# Mutating a minibinder against a bacterial NAD(+) diphosphatase

Target, bacterial NAD(+) diphosphatase: MQNLREALSQAVDEVEFAALSRKAQLARWQQQAQFCHCCASPLRRHAQEEIARECTGCGHVHYPPVSPCIIVLITKGDQCLLAHAANFAPGRYSTLAGFIEPGETAEQAVAREVREEVGIEVTNIRYFKSQSWPFPHSLMLGFFAEYAGGDLQPDGVEILAADWFSADKLPSLPPAFAISGQLIEHFLSGRLND

Starting binder: SKAYIESQLNYIKDKAKELFPDYKELFELFEKIRKEVRESGSVEKADEFFDLMNKLFFFYFLFGGFNEEAVKKELQEMLDKVQ

This is the structural model for those sequences.
Amino acid sequence: MQNLREALSQAVDEVEFAALSRKAQLARWQQQAQFCHCCASPLRRHAQEEIARECTGCGHVHYPPVSPCIIVLITKGDQCLLAHAANFAPGRYSTLAGFIEPGETAEQAVAREVREEVGIEVTNIRYFKSQSWPFPHSLMLGFFAEYAGGDLQPDGVEILAADWFSADKLPSLPPAFAISGQLIEHFLSGRLND
Amino acid sequence: SKAYIESQLNYIKDKAKELFPDYKELFELFEKIRKEVRESGSVEKADEFFDLMNKLFFFYFLFGGFNEEAVKKELQEMLDKVQ
């Protein structure tokens, strides 16, 4: 049986990708959502809402989680910022990512994660596109941002190295089907202002 | 409950085969943690192990690959926590 990552990488368009992601997330949700958190009675399918489950004891309705996560490619002229995390494959560099915290806008989370992980300021934070990410239930929100000041200071814990790269001298990059790779490919296409 | 814990452990086992297909030492460490969590009967320990594994799946699949020694360190720290 084809694994989920392989199936996602082979999806022919965004419609097929979304369908695979939905199927995986709902299957996981149905497997996990067996008992009510409030009263421990069994859950059953909700009569009116396909994705919801309702408690057979107290009637509380439970919905699948979706965790918002930003991912950002930072640019400075014709260069982009790529970082190497401790758990990346040797030589692999990629964009910065982090979960949105309660109370934040997505743009605030971009600025915070960039400052925390690599010590710089950014401006012109702008949405690129999103990607459903069923590992296990994230929504990736892709952004570009422009360097606005500060010296690169990788935090030494999550981020071990960060550097500015140009199109003709790139390190090992993330997979093209993932939003991380899509951000980088879009930058390399010269279409940031489109 | 026992059913909840087993559901969590089975899910991450299926994904772990994808993450560590050629890394016997990592898979053995992973299975040892699964055994300790199962025997503990602790929902909290099961959730912590589940969260770690999903973090690894998230980043590995998003960024394409992993550092074996870094993953081993994280798994060893989890094992120490659940014993």
């Amino acid at each position: 049986m084809q694994n989920l990552r392989e199936a996602l990488s082979q999806a022919v368009d965004e419609v097929e990708f979304a369908a695979l992601s939905r199927k995986a997330q709902l299957a996981r949700w149905q497997q996990q959502a067996q008992f009510c958190h409030c009263c421990a009675s069994p859950l059953r399918r909700h009569a009116q809402e396909e994705i919801a489950r309702e408690c057979t004891g107290c009637g509380h309705v439970h919905y699948p989680p979706v965790s918002p996560c930003i991912i950002v490619l930072i640019t400075k002229g014709d260069q982009c910022l790529l970082a190497h995390a401790a758990n990346f494959a040797p030589g692999r560099y990629s964009t910065l990512a982090g979960f949105i915290e309660p109370g934040e806008t997505a743009e605030q989370a971009v600025a915070r994660e960039v400052r925390e992980e690599v010590g710089i300021e950014v401006t012109n934070i702008r949405y690129f596109k999103s990607q459903s990410w069923p590992f296990p239930h994230s929504l990736m929100l892709g952004f570009f941002a422009e360097y606005a000041g500060g010296d690169l200071q990788p935090d030494g814990v999550e981020i071990l190295a960060a550097d500015w790269f140009s199109a003709d001298k790139l390190p090992s990059l993330p997979p093209a089907f993932a939003i991380s790779g899509q951000l980088i490919e879009h930058f390399l296409s010269g279409r940031l202002n489109d | 409950s026992k059913a909840y814990i087993e559901s969590q452990l089975n899910y991450i086992k299926d994904k772990a085969k994808e993450l560590f297909p050629d890394y016997k030492e990592l898979f053995e460490l992973f299975e040892k943690i699964r055994k300790e969590v199962r025997e503990s009967g602790s929902v909290e320990k099961a959730d912590e192990f589940f969260d770690l594994m999903n973090k690894l799946f998230f980043f590995y699949f998003l960024f394409g690959g992993f550092n074996e020694e870094a993953v081993k360190k994280e798994l060893q720290e989890m094992l120490d926590k659940v014993q």

All structures and binding outcomes here are predictions, with no experimental measurements behind them.

## 1. S7Q+N67W

A colleague thinks the S7Q+N67W mutant binds more poorly than the starting binder. Is that so?

Yes, it is predicted to. Binder Ser7 only grazes target Gln31, but Asn67, in a binder loop, rests against target Asn87 and shares a backbone hydrogen bond with it. The mutant cannot be placed reliably. Bulky tryptophan may disturb that loop, though either mutation could be responsible.

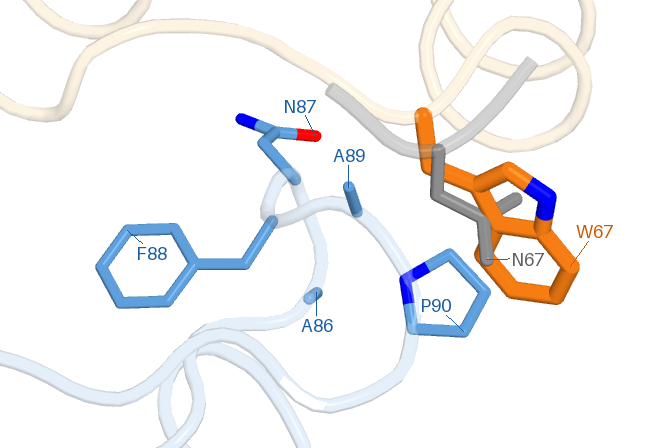
N67W near target Asn87 and Phe88, with the old side chain gray, the new one orange and target residues blue. Dashes in these pictures mark polar contacts in a single prediction; the text counts only contacts that most of the models share.

## 2. E18N

Does E18N favor binding or disfavor it?

It disfavors predicted binding. Glu18, in the binder's first helix, lies against target Asn3. Shorter, uncharged asparagine may not reach as far, but with no dependable model of this complex, that is a guess.

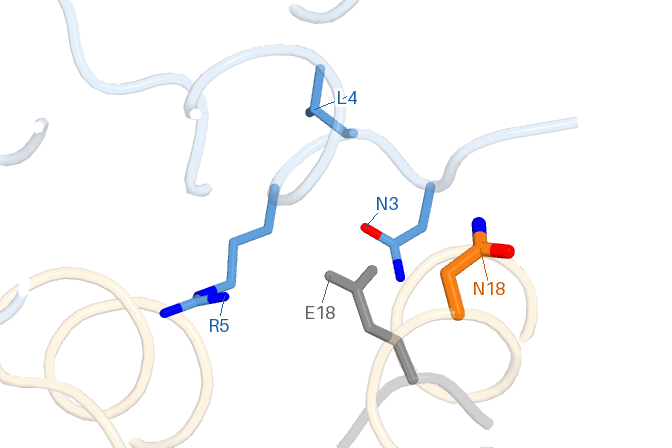
E18N near target Asn3, Leu4 and Arg5.

## 3. F61G

How does F61G look for binding?

Promising: predicted binding improves, and this mutant becomes the current lead. Phe61, in the binder's third helix, presses against target Arg5 and Phe135. Glycine gives up that packing, and its backbone hydrogen-bonds to Arg5.

The binder shifts, bringing its Tyr11 against target Gln31 and Gln32 and its Asp14 into a hydrogen bond with Gln31, while shedding some packing against target Asn3, Arg28 and Trp133. Removing the ring plausibly lets the backbone settle closer.

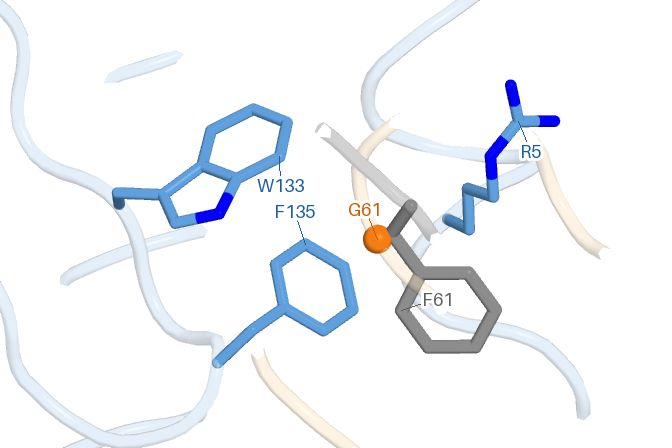
F61G with target Arg5, Trp133 and Phe135.

## 4. A3V+L56I+A70I

How does A3V+L56I+A70I affect the favorability of binding?

It goes down in the prediction. Binder Val3 loses alanine's contact with target Phe35, and Ile56 loses a faint one with target Asn87. Binder position 70 still only brushes target Ala86 and Asn87. The binder also moves, breaking the bond from its Asp14 to target Gln31. All three new residues are beta-branched and may suit their helices poorly, but none can be singled out.

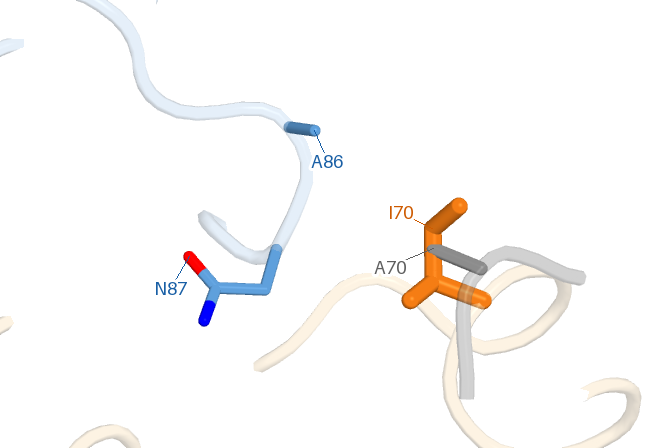
A70I beside target Ala86 and Asn87.

## 5. A3Y+Y11E+F63L

How does A3Y+Y11E+F63L alter the interaction with the target?

The modelled interaction is diminished. Binder Tyr3 keeps the contact with target Phe35. However, where binder Tyr11 spans target Arg28, Gln31 and Gln32, glutamate scarcely reaches Gln32. Binder Leu63 retains target Phe88 and Arg92, but both it and its neighbor Leu62 lose target Pro174. Removing either aromatic ring could account for the decline.

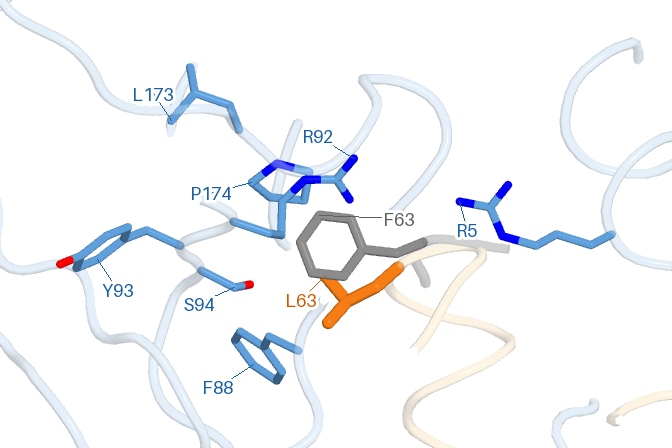
F63L among target Phe88, Arg92, Ser94 and Pro174.

## 6. A3P+F57L+F59Y

Is it true that A3P+F57L+F59Y binds more poorly than the current lead?

No, predicted binding is comparable, and the lead stays. Binder Pro3 still meets target Phe35. Binder Leu57 keeps target Phe135 and Pro136 but loses Arg28, while binder Tyr59 keeps target Phe88 but loses Asn87. The surviving nonpolar contacts may be enough.

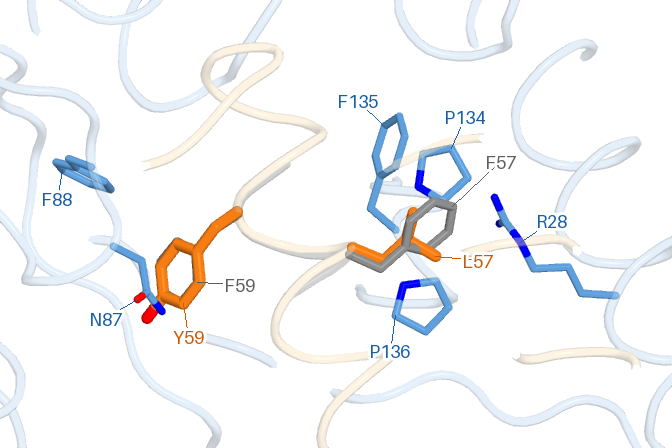
F57L+F59Y with target Arg28, Asn87, Phe88, Phe135 and Pro136.

## 7. A3S

Does A3S help binding or hinder it?

Neither, the prediction suggests, so it is not kept. Binder Ala3 sits against target Phe35, whereas the more polar serine only skims it. This small contact seems to contribute little.

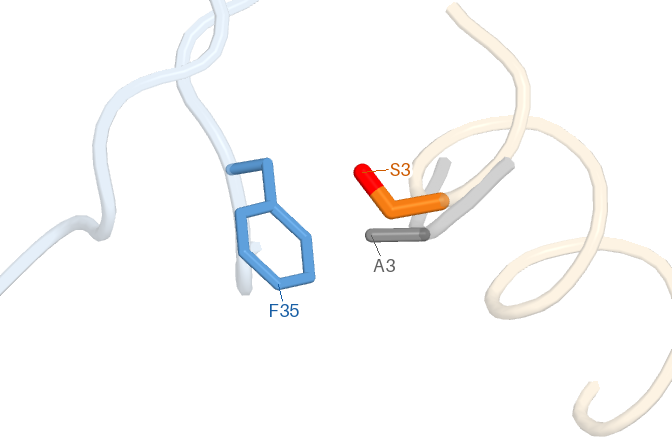
A3S beside target Phe35.

## 8. F63L

How does F63L look on its own?

Poor: predicted binding deteriorates. Leucine preserves the packing against target Phe88 and Arg92 and the backbone hydrogen bond to Arg92. As in mutant 5, though, binder positions 62 and 63 both part from target Pro174. The short, branched side chain may seat this end of the helix less well.

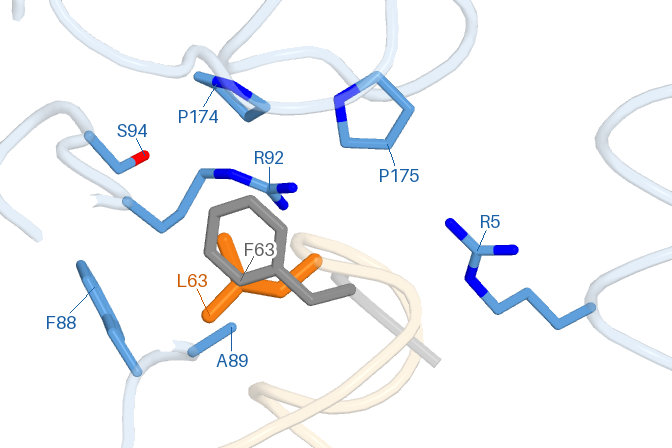
F63L with target Phe88, Arg92, Pro174 and Pro175.

## 9. Y11K+G61R

What happens to the favorability of binding with Y11K+G61R?

It falls sharply in the computation, and no credible bound arrangement emerges. In the lead, binder Tyr11 lies on target Arg28 and binder Gly61 bonds to target Arg5. Each mutation would put a positive charge beside an arginine, so repulsion is a plausible cause, as is crowding at position 61.

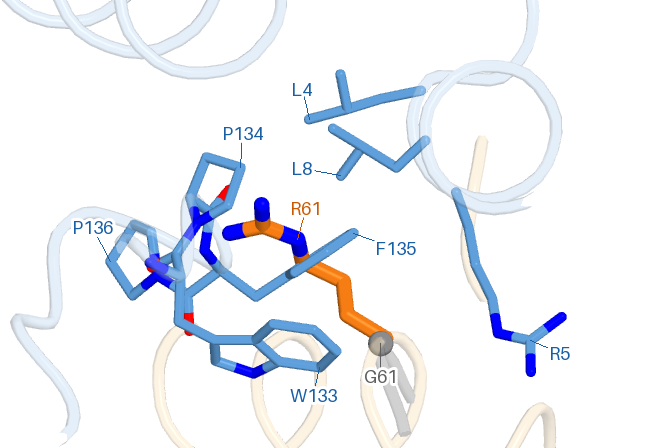
G61R laid onto the earlier design's pose, near target Arg5, Trp133 and Phe135.

## 10. F57M+F59T

What does F57M+F59T do to the interaction?

The predicted interaction is enhanced, and both mutations join F61G in the current lead. Flexible Met57 keeps the binder against target Phe135 and Pro136, though it lets go of Arg28. Binder Thr59 preserves packing with target Asn87 and Phe88 and adds a hydrogen bond to Asn87, which a phenylalanine side chain cannot offer. That bond may explain the gain, but neither mutation is tested alone.

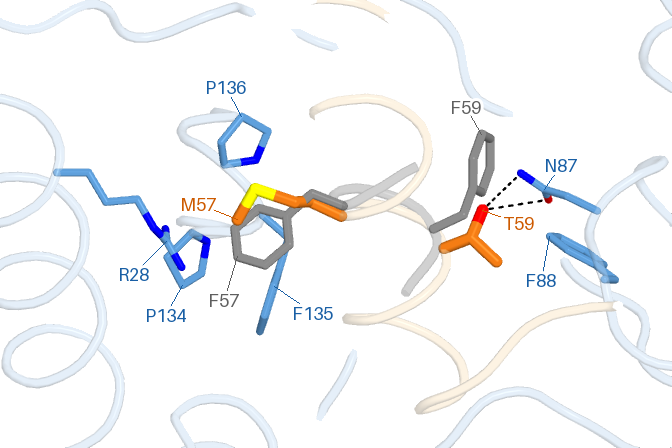
F57M+F59T with target Asn87, Phe88, Phe135 and Pro136.

## 11. F63M

A colleague expects F63M to weaken binding. Do you agree?

No, computed binding is about the same, and the lead is unchanged. Methionine holds target Phe88 and Arg92 but loses Pro174, so neither the ring nor its Pro174 contact appears essential. Unlike leucine, this unbranched side chain leaves binder Leu62 on target Pro174, which may be the difference.

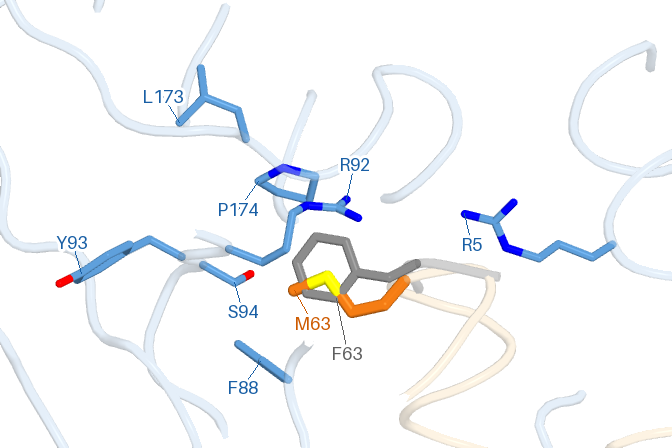
F63M among target Phe88, Arg92 and Pro174.

## 12. N10E+Y60H+F63Y

Does N10E+Y60H+F63Y work for binding or against it?

Against it, by prediction. Binder position 10 loses only a glancing contact with target Gln31. Binder Tyr60 hydrogen-bonds to target Asn3 and, through its backbone, Arg5, whereas histidine hardly meets Arg5. Binder Tyr63 trades target Pro174 for Ser94 and gains a backbone bond to Arg92. The bond from binder Thr59 to target Asn87 also disappears, so several losses could contribute.

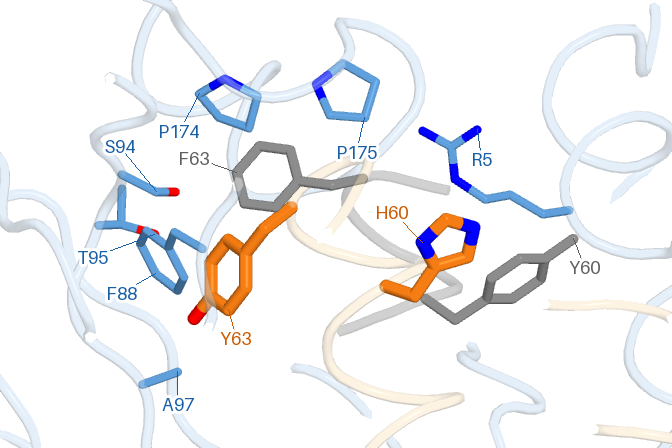
Y60H+F63Y with target Arg5, Phe88, Ser94 and Pro174.

## 13. N54D+G61S

What is the outlook for N54D+G61S?

Poor, with weaker binding predicted. Binder Asp54 stays on target Pro136 and adds a salt bridge to Arg28. Binder Ser61 keeps its backbone bond to target Arg5, hydrogen-bonds to Trp133 and touches Phe135. However, binder Thr59 and Tyr60 lose hydrogen bonds to target Asn87 and Arg5, respectively. The new polar contacts may not repay the cost of shedding water and displacing existing bonds.

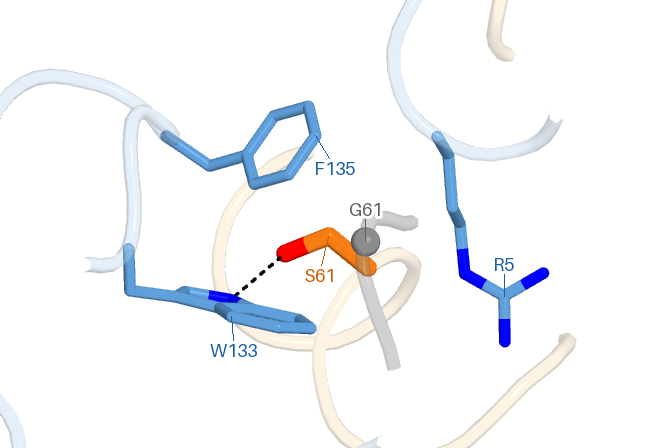
G61S with target Arg5, Trp133 and Phe135.

## 14. G61K+L62F

How does the favorability of binding respond to G61K+L62F?

It is predicted to drop steeply, and the mutant has no trustworthy placement. In the lead, the backbones of binder Gly61 and Leu62 both bond to target Arg5, and Leu62 rests on target Pro174. Extra bulk and a positive charge probably disrupt this close approach.

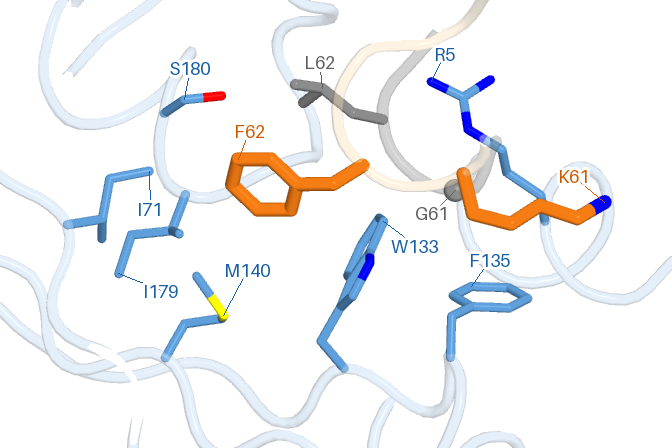
G61K+L62F near target Arg5, Ile71, Trp133 and Phe135.

## 15. F50N+N54I+F63E

How does F50N+N54I+F63E change the interaction?

The computed interaction is greatly diminished, leaving no reliable complex to inspect. In the lead, binder Phe50 meets target Gln32, binder Asn54 meets target Pro136, and binder Phe63 lies among target Phe88, Arg92 and Pro174. Burying glutamate in that largely nonpolar patch could be costly despite the arginine, though the other mutations may share the blame.

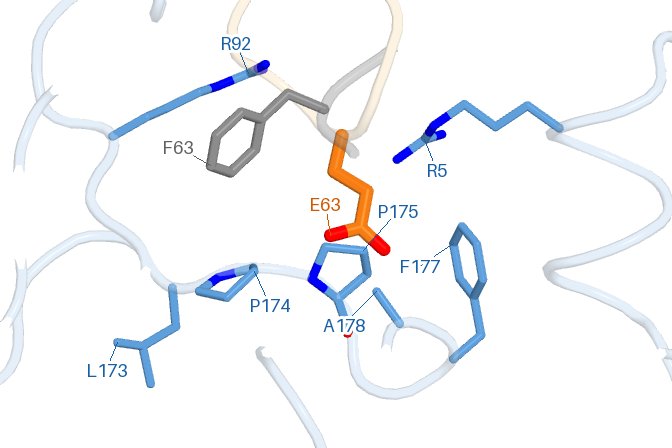
F63E laid onto the earlier design's pose, near target Arg5, Arg92 and Pro174.

## 16. S7N

Would you expect S7N to bind more poorly than the current lead?

Predicted binding is comparable, so serine stays. Binder Ser7 lightly brushes target Gln31, Gln32 and Gln34. Asparagine reaches Gln34 more fully and hydrogen-bonds to the Gln32 backbone, perhaps merely replacing bonds to water.

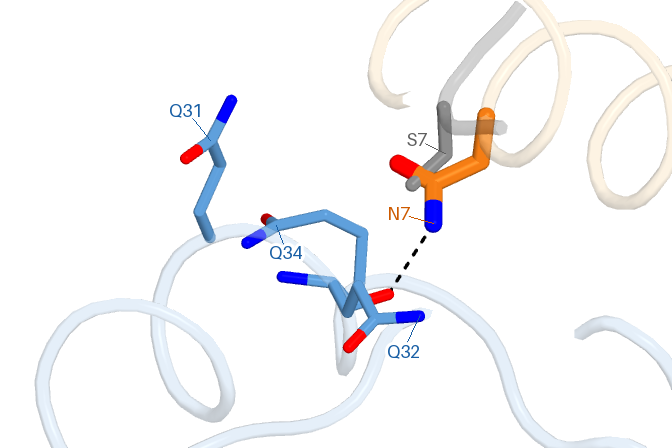
S7N beside target Gln31, Gln32 and Gln34.

## 17. A3P+A46L+F63M

Is binding favored or disfavored by A3P+A46L+F63M?

It is strongly favored in the prediction, and all three mutations enter the current lead. Binder Pro3 keeps alanine's contact with target Phe35, now joined there by binder Tyr4 and Ser7. Binder Tyr11 exchanges target Arg28 for Gln31. Binder Met63 again holds target Phe88 and Arg92 without Pro174, and position 46 makes no lasting target contact before or after.

F63M alone changes little, as does the earlier combination containing A3P. Proline may shape the start of the first helix while Leu46 steadies the binder's fold, but the contacts do not establish why the gain is so large.

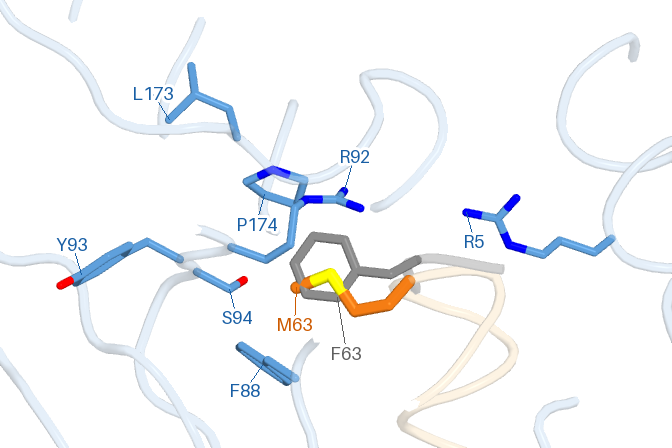
F63M with target Phe88, Arg92 and Pro174.

## 18. F58L+F66Y

How does binding fare with F58L+F66Y?

Poorly: it is expected to weaken. Binder Phe58 lies against target Trp133 and Met140. Leucine keeps Met140 and the backbone bond to target Phe135 but swaps Trp133 for Phe99. Binder position 66 remains marginal, while binder Asp14 and Lys15 lose their bonds to target Gln31. Lost aromatic packing is a reasonable explanation, though F58L is not isolated.

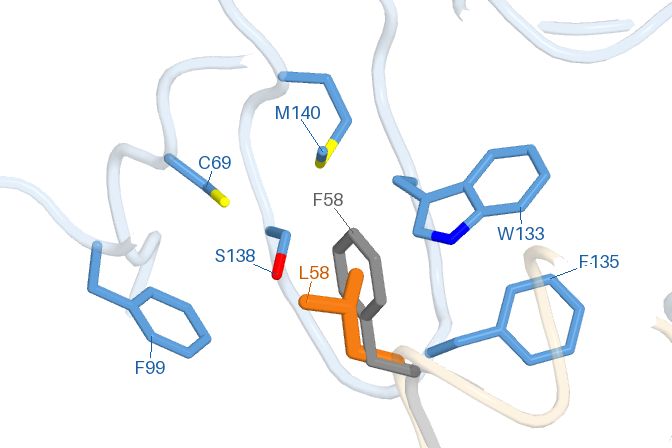
F58L among target Phe99, Trp133, Phe135 and Met140.

## What this target wants

The best design is mutant 17, which carries A3P+A46L+F57M+F59T+F61G+F63M and is predicted to bind far better than the start.

Final binder: SKPYIESQLNYIKDKAKELFPDYKELFELFEKIRKEVRESGSVEKLDEFFDLMNKLMFTYGLMGGFNEEAVKKELQEMLDKVQ

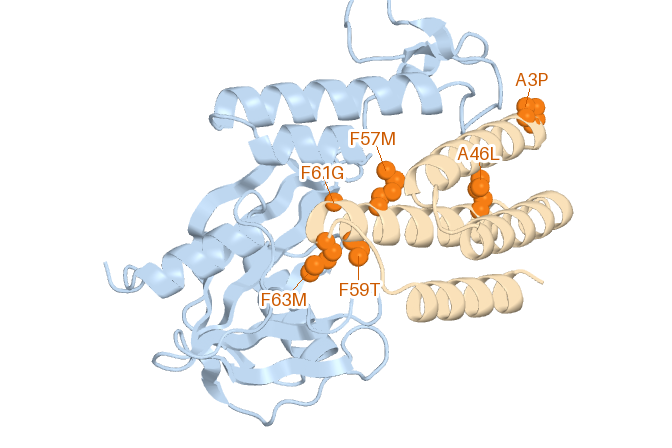
The final complex, with the target pale blue, the binder pale orange and side chains that differ from the start as orange spheres.

The predictions favor a third helix whose backbone at positions 60 to 62 hydrogen-bonds to target Arg5, with glycine at 61 between tyrosine and leucine. Nearby, they favor binder Phe58 against target Trp133 and Met140, and the pairing of binder Met57 on target Pro136 with binder Thr59 bonded to target Asn87. Binder position 63 suits methionine or phenylalanine against target Phe88 and Arg92, and binder Asn67 adds a backbone link to target Asn87.

Along the first helix, the favored design gathers Pro3, Tyr4 and Ser7 around target Phe35. Its aromatic Tyr11 and polar Gln8, Asp14 and Lys15 engage target Gln31 and Gln32.

The predictions argue against phenylalanine at binder position 61 and leucine at 63, and against replacing binder Glu18 with asparagine. Less directly, the combined mutants warn against charge at binder positions 11, 61 and 63, and against adding polar contacts that displace existing ones.